Edits to a minibinder against the sulfur oxidation protein DsrR

The target was the intracellular sulfur oxidation protein DsrR from Gammaproteobacteria.

Target sequence: MFKVTPAAAEQVRNAAKQGGTEGMALRLAAQKHADDTYDYRMGFDEASEDDIRITSKGIEIVMAPEYVPLLDNTTLDFVQLDDGDAQFVFINPDDANYTPPAN

Starting binder: MIEVIRKKKKKFIVVILRDPDTDRYYQLTIKEIGDKLKVILSILRVSKGGTPTIQFIFIEAKSVEEAIEKAKEIIEEVKKENQ

In silico complex, binder last:
């Protein structure tokens, strides 16, 4: 099941306040390539009737059914990278680009 | 060339941009606040050997067309940095 950490949830709420999208859902989509790398898409949207809806840490998450299997083992986090800026990261062990934390 | 593939309008506007060179998709969520449009652009960053990340970039614009043009410029700049 797709999950959001508390840090990611806080940053999503902060972005919604800044962008005026409070109360909207967070839409997720993914594409898996033949080399097992993934591309992700994330943004504020309203839920559609056909969406799968997940609530994690108070964030309403929506995705089309086709993306559920691709994101089933994925966690959205918000972390400070080595060179300074905090960014949303996709913790997905199935993604060939995913590099686990050093320790 | 980045192209608009979806545009939905209600209390807000969602625009999906596709880069045909990379087959990547970017989302804008646009909301009118006062006499300005507030825009959230979601940028996927993928570097060689690096975990994929998304950054929200906040844009102000006077029109939907201006919002899309600013987003395209930012996407092109990010693509160069990811090289």
């Amino acid at each position: 099941m797709f999950k959001v950490t508390p840090a990611a949830a806080e940053q999503v709420r902060n972005a919604a306040k800044q962008g005026g999208t409070e109360g909207m859902a967070l839409r997720l989509a993914a594409q898996k390539h033949a080399d097992d790398t993934y591309d992700y898409r994330m943004g504020f949207d309203e839920a559609s009737e056909d969406d799968i809806r997940i609530t994690s840490k108070g964030i309403e998450i929506v995705m089309a059914p086709e993306y559920v299997p691709l994101l089933d083992n994925t966690t959205l986090d918000f972390v400070q990278l080595d060179d300074g800026d905090a960014q949303f990261v996709f913790i997905n062990p199935d993604d060939a680009n995913y590099t686990p934390p050093a320790n | 060339m980045i192209e608009v593939i979806r545009k939905k309008k209600k209390k807000f506007i969602v625009v999906i941009l596709r880069d045909p060179d990379t087959d990547r998709y970017y989302q804008l969520t646009i909301k009118e606040i006062g006499d300005k449009l507030k825009v959230i652009l979601s940028i996927l960053r993928v570097s060689k050997g690096g975990t994929p990340t998304i950054q929200f970039i906040f844009i102000e614009a006077k029109s939907v067309e201006e919002a899309i043009e600013k987003a395209k410029e930012i996407i092109e700049e990010v693509k160069k940095e990811n090289q």

All structures and binding outcomes here were predicted from models of the interface, and none was measured.

1. The first trial made L44F/T53V in the binder's fourth and fifth strands. Leu44 had rested on target Asp39, while Thr53 had touched target Gln87 and Val89 and hydrogen-bonded to the former. The modelled interaction got stronger, and this design became the current lead. Binder Phe44 reached target Tyr40 as well as Asp39, and Val53 met Gln87 without the hydrogen bond. Broader nonpolar packing may have helped, though neither edit was tested alone.

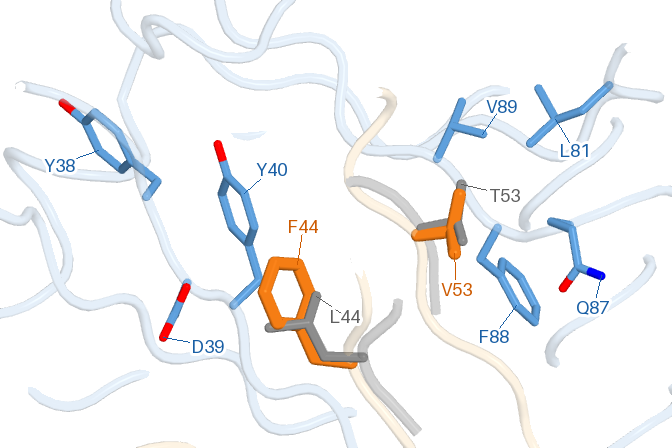
L44F/T53V near target Asp39, Tyr40 and Gln87, with old side chains gray, new ones orange and target residues blue. Each close-up shows one of several predicted models, with close polar atoms joined by dashes; the text counts only contacts that most of the models share.

2. Q27H replaced a third-strand glutamine that lay against target Gly43 and hydrogen-bonded to the backbone of target Phe44. The modelled interaction strengthened, and the edit joined the current lead. Histidine kept both contacts, and binder Thr29 gained one with target Met24. A more rigid side chain may have suited the site, but the contacts hardly explained the gain.

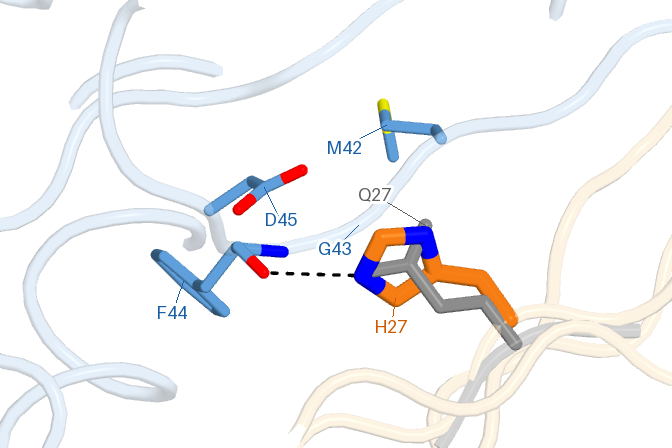
Q27H beside target Gly43 and Phe44.

3. T51Y/F58I altered the fifth strand, where Thr51 touched target Val89 and Phe58 covered Ala15, Gln18 and Gly19 of a target helix. The modelled interaction held about level, and neither edit was kept. Tyr51 added target Leu81, whereas Ile58 retained only Gln18, so a gain and a loss may have cancelled.

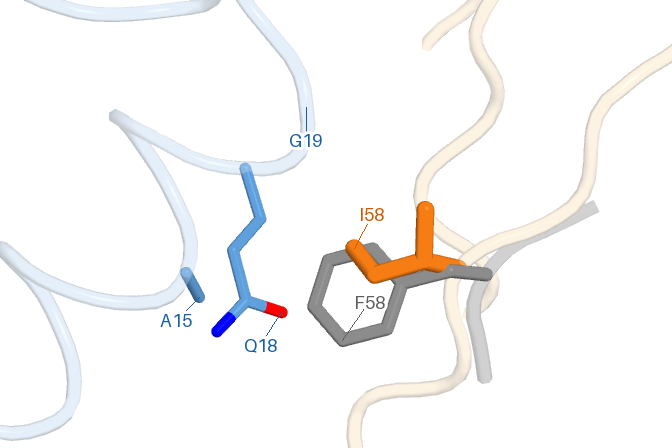
F58I against target Ala15, Gln18 and Gly19.

4. K9R changed a first-strand lysine with no lasting target contact. The modelled interaction was essentially unchanged, as was the current lead. Arginine touched target Glu46 and formed a salt bridge with target Asp45, but nearby target Arg27 may have offset the attraction.

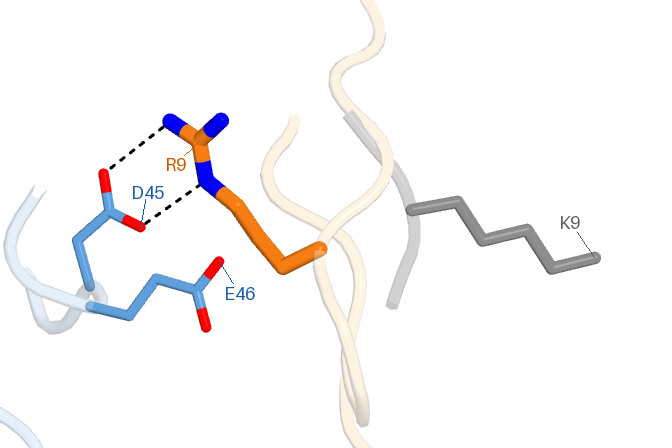
K9R near target Asp45 and Glu46.

5. Y25K/H27L replaced two third-strand residues: Tyr25, which leaned on target Arg41, and His27, which met target Gly43 and the Phe44 backbone. This weakened the modelled interaction and was discarded. Lys25 put a positive charge beside Arg41, and Leu27 still touched Gly43 but could not form the hydrogen bond. Either change could have been responsible.

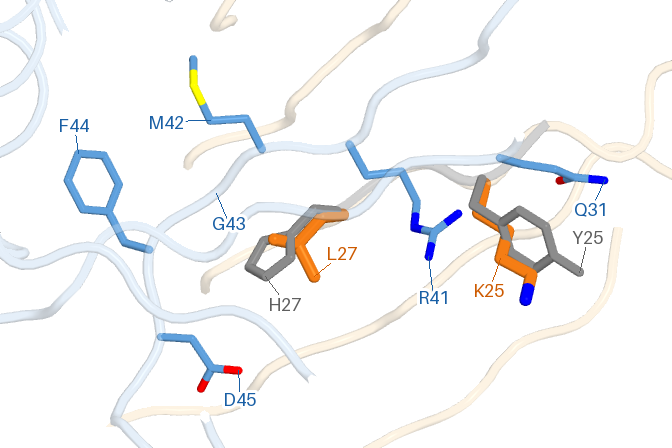
Y25K/H27L around target Arg41, Gly43 and Phe44.

6. V53I enlarged a fifth-strand valine that touched target Gln87 and Val89 in the current lead. The modelled interaction stayed much the same, and valine was retained. Isoleucine met the same two residues, its extra carbon apparently adding little.

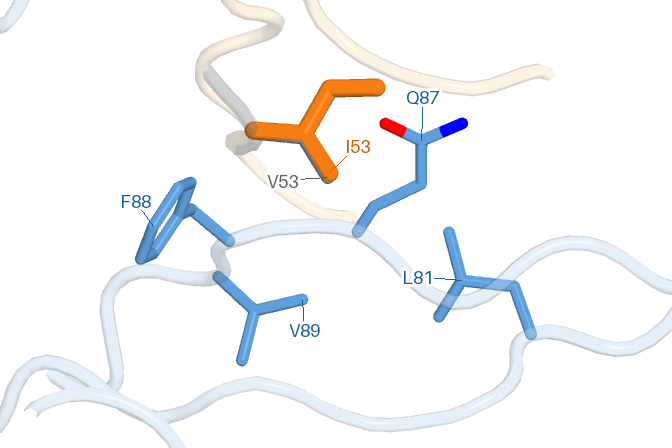
V53I beside target Gln87 and Val89.

7. I40V shortened a fourth-strand side chain lying against target Gly19 and Phe44. No real change in the modelled interaction followed, and the edit was dropped. Valine preserved both contacts, suggesting that either branched residue was sufficient.

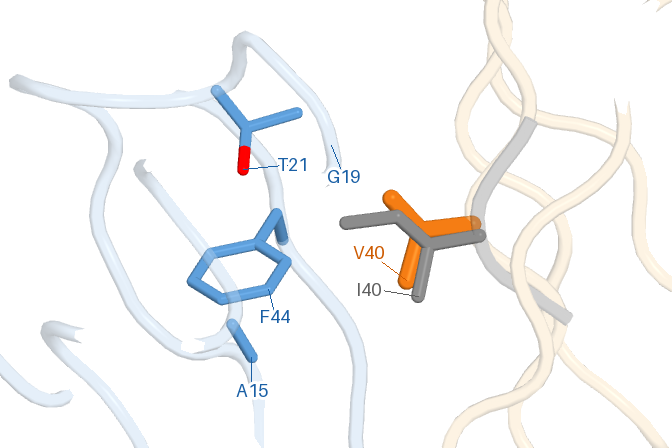
I40V beside target Gly19 and Phe44.

8. S42G/T51Y edited the fourth and fifth strands. Ser42 had hydrogen-bonded to the backbone of target Met42, and Thr51 had rested on target Val89. The modelled interaction grew stronger, making this the current lead. Gly42 only grazed Met42, and Tyr51 lay against target Leu81. Elsewhere, binder Ile16 met target Arg41, Tyr25 shifted from Arg41 to target Gln31, and Asp23 now bonded to Gln31 through its backbone. Glycine may have let the binder settle differently while tyrosine added packing, but their effects were not separated.

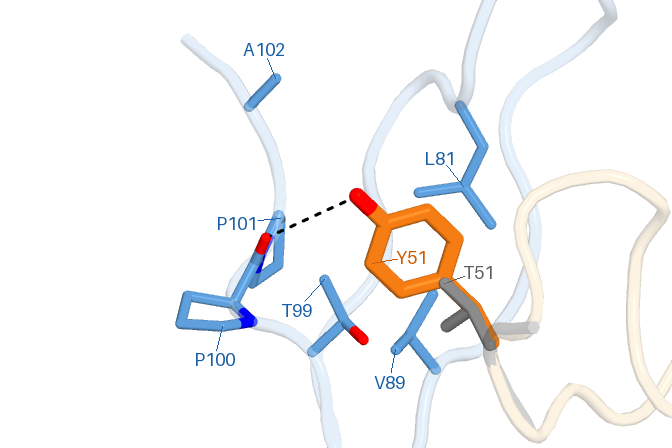
T51Y near target Leu81 and Val89.

9. Y25R/K38P replaced third-strand Tyr25, which touched target Gln31, and fourth-strand Lys38, which touched target Gly19. The modelled interaction became far weaker, and both edits were rejected. The binder could not be placed reliably, leaving no contacts to interpret. Proline lacks a backbone NH and may have disrupted the strand, or arginine may have been repelled by target Arg41.

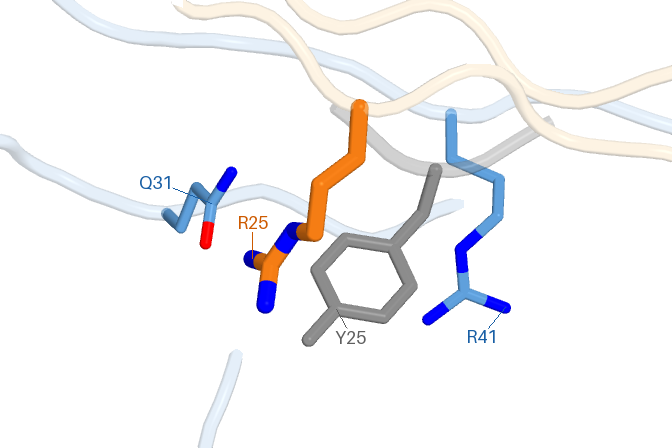
Y25R near target Gln31 and Arg41, with the variant laid onto the earlier design's pose.

10. F56Y added a hydroxyl to a fifth-strand ring nestled among target Ala15, Met42, Phe44 and Phe88. The modelled interaction got weaker, so phenylalanine stayed. Tyrosine hydrogen-bonded to the Met42 backbone but lost target Phe44, and binder His27 lost its contact with target Arg27. The new bond probably did not repay the cost of fitting a polar group into a hydrophobic pocket.

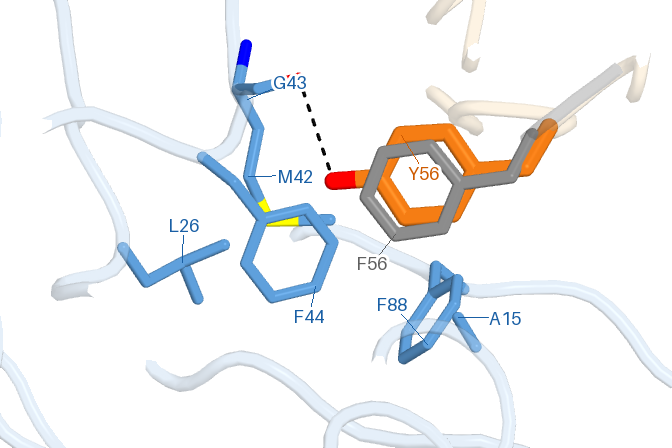
F56Y among target Ala15, Met42, Phe44 and Phe88.

11. I40V/S47D changed the fourth strand, where Ile40 now touched target Gly19, Thr21 and Phe44, and Ser47 brushed target Leu81. With the modelled interaction about the same, the current lead stood. Val40 gave up Thr21 and Asp47 approached the like-charged target Asp82, neither at any evident cost.

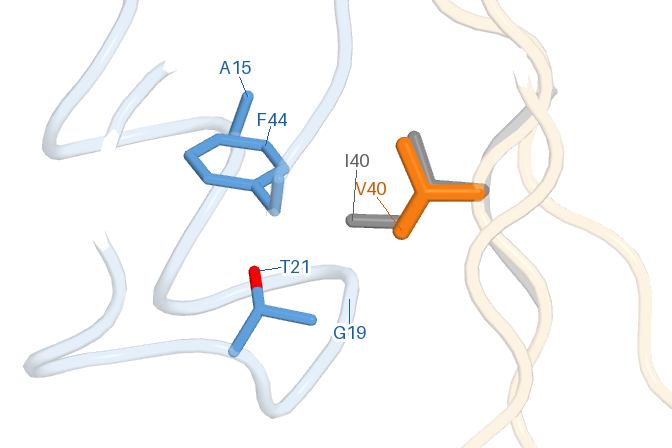
I40V near target Gly19, Thr21 and Phe44.

12. I40V/V46I paired the same shortening beside target Gly19, Thr21 and Phe44 with enlargement of fourth-strand Val46, which scarcely reached target Asn97. The modelled interaction hardly moved, and the pair was set aside. Val40 again lost Thr21 while Ile46 settled against Asn97, both probably minor contacts.

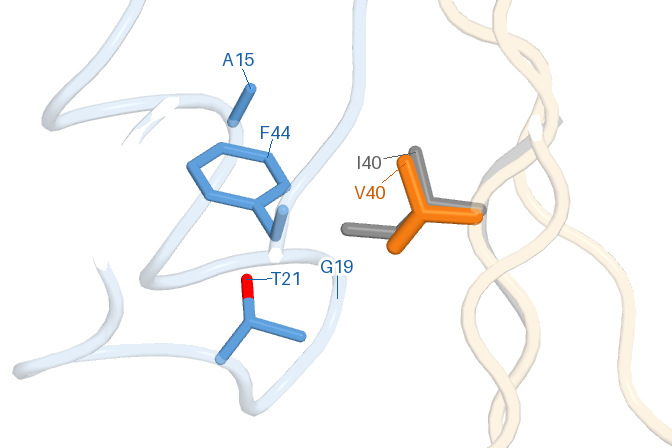
I40V with target Ala15, Gly19, Thr21 and Phe44.

13. D23N/G49R replaced third-strand Asp23, whose backbone bonded to target Gln31, and Gly49, a loop residue just within reach of target Asp82. The modelled interaction was comparable, and neither was adopted. Asn23 kept the bond, which needed no particular side chain. Arg49 formed a salt bridge with Asp82, perhaps too exposed to water to matter.

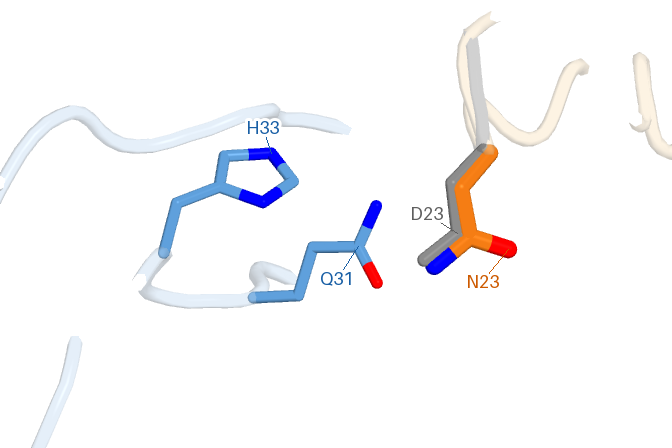
D23N near target Gln31 and His33.

14. V46I alone extended the valine that skimmed target Asn97. The current lead remained, since the modelled interaction was no different to speak of. Isoleucine again met Asn97, but a nonpolar contact with this polar loop residue seemed to be worth little.

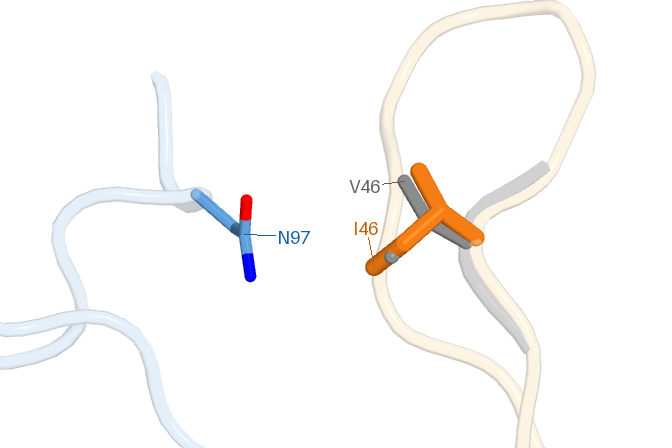
V46I beside target Asn97.

15. S47D alone replaced the serine in faint contact with target Leu81. The modelled interaction held steady, and serine was kept. Aspartate again sat near target Asp82, where water may have screened the repulsion.

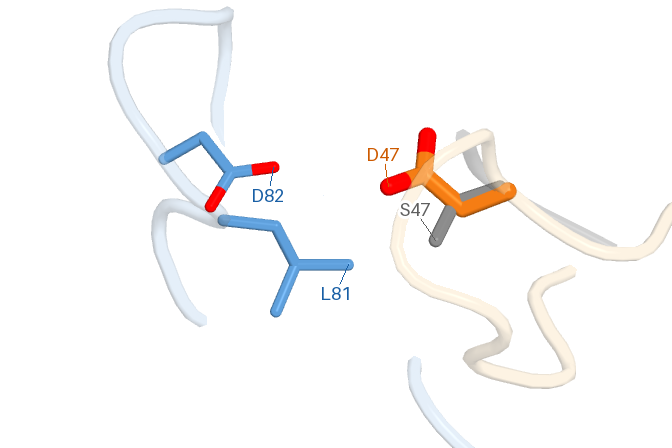
S47D near target Leu81 and Asp82.

16. I40V/G49R combined edits to the isoleucine against target Gly19, Thr21 and Phe44 and the glycine near target Asp82. The modelled interaction was again about level, and the current lead stayed. Val40 lost Thr21, Arg49 lay against Asp82 in a salt bridge, and binder Lys11 paired with target Glu46. These peripheral charge pairs appeared to contribute little.

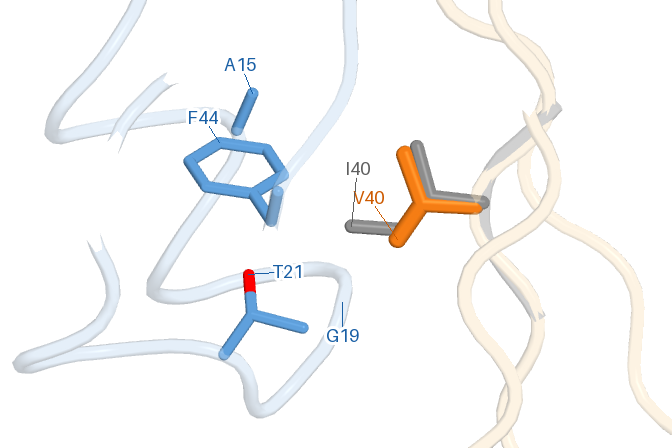
I40V alongside target Gly19, Thr21 and Phe44.

17. G42L/S47K enlarged two fourth-strand residues that only lightly touched target Met42 and Leu81, respectively. The modelled interaction got much weaker, and the variant was discarded. Leu42 pressed on Met42, while Lys47 touched Leu81 and formed a salt bridge with target Asp83. The contacts that binder Ile16, Asp23 and Tyr25 had gained in trial 8 disappeared. Leucine may have wedged the surfaces apart, although an effect of lysine could not be excluded.

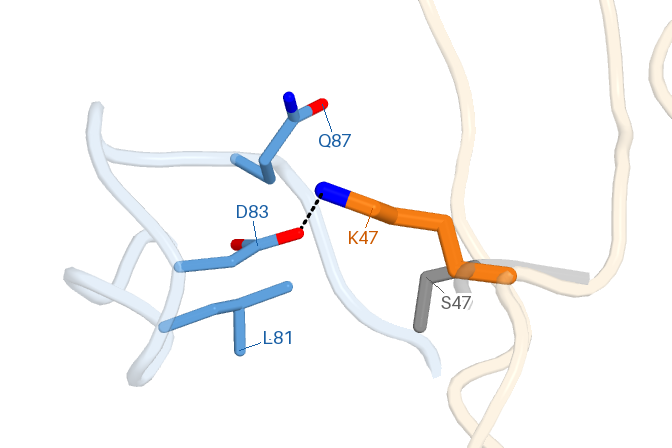
S47K near target Leu81, Asp83 and Gln87.

The best design came from trial 8 and carried Q27H/S42G/L44F/T51Y/T53V. Its modelled interaction was far stronger than that of the starting binder, with a confidently predicted interface.

Final binder: MIEVIRKKKKKFIVVILRDPDTDRYYHLTIKEIGDKLKVILGIFRVSKGGYPVIQFIFIEAKSVEEAIEKAKEIIEEVKKENQ

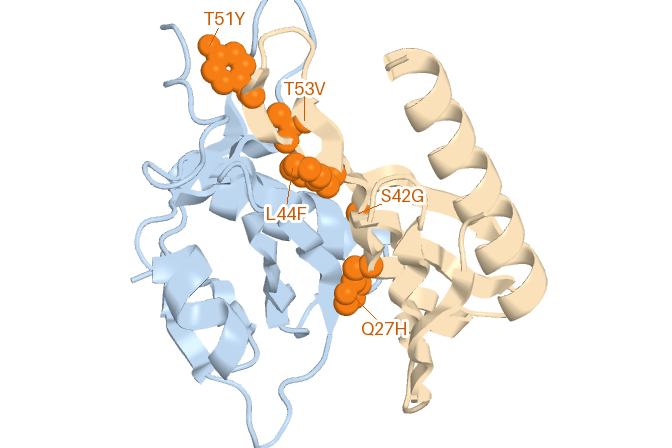
The final complex, with the target pale blue, the binder pale orange and side chains that differ from the start as orange spheres.

The predictions favored a nonpolar core along the binder's fifth strand. Pro52 and Ile54 formed backbone hydrogen bonds with target Phe90 and Phe88, and position 56 preferred phenylalanine to tyrosine in the pocket by target Met42 and Phe44. Valine or isoleucine served at binder positions 40 and 53. Histidine was favored over glutamine at 27, where it bonded to the target's Phe44 backbone. Aromatic rings at 44 and 51, facing target Tyr40 and Leu81, and glycine at 42 were favored as parts of paired edits.

The predictions argued against a hydroxyl at binder position 56. Less certainly, because these edits came in pairs, they disfavored bulk at 42, proline at 38, positive charge at 25 near target Arg41, and loss of the hydrogen bond at 27. Extra salt bridges at the rim brought no predicted benefit.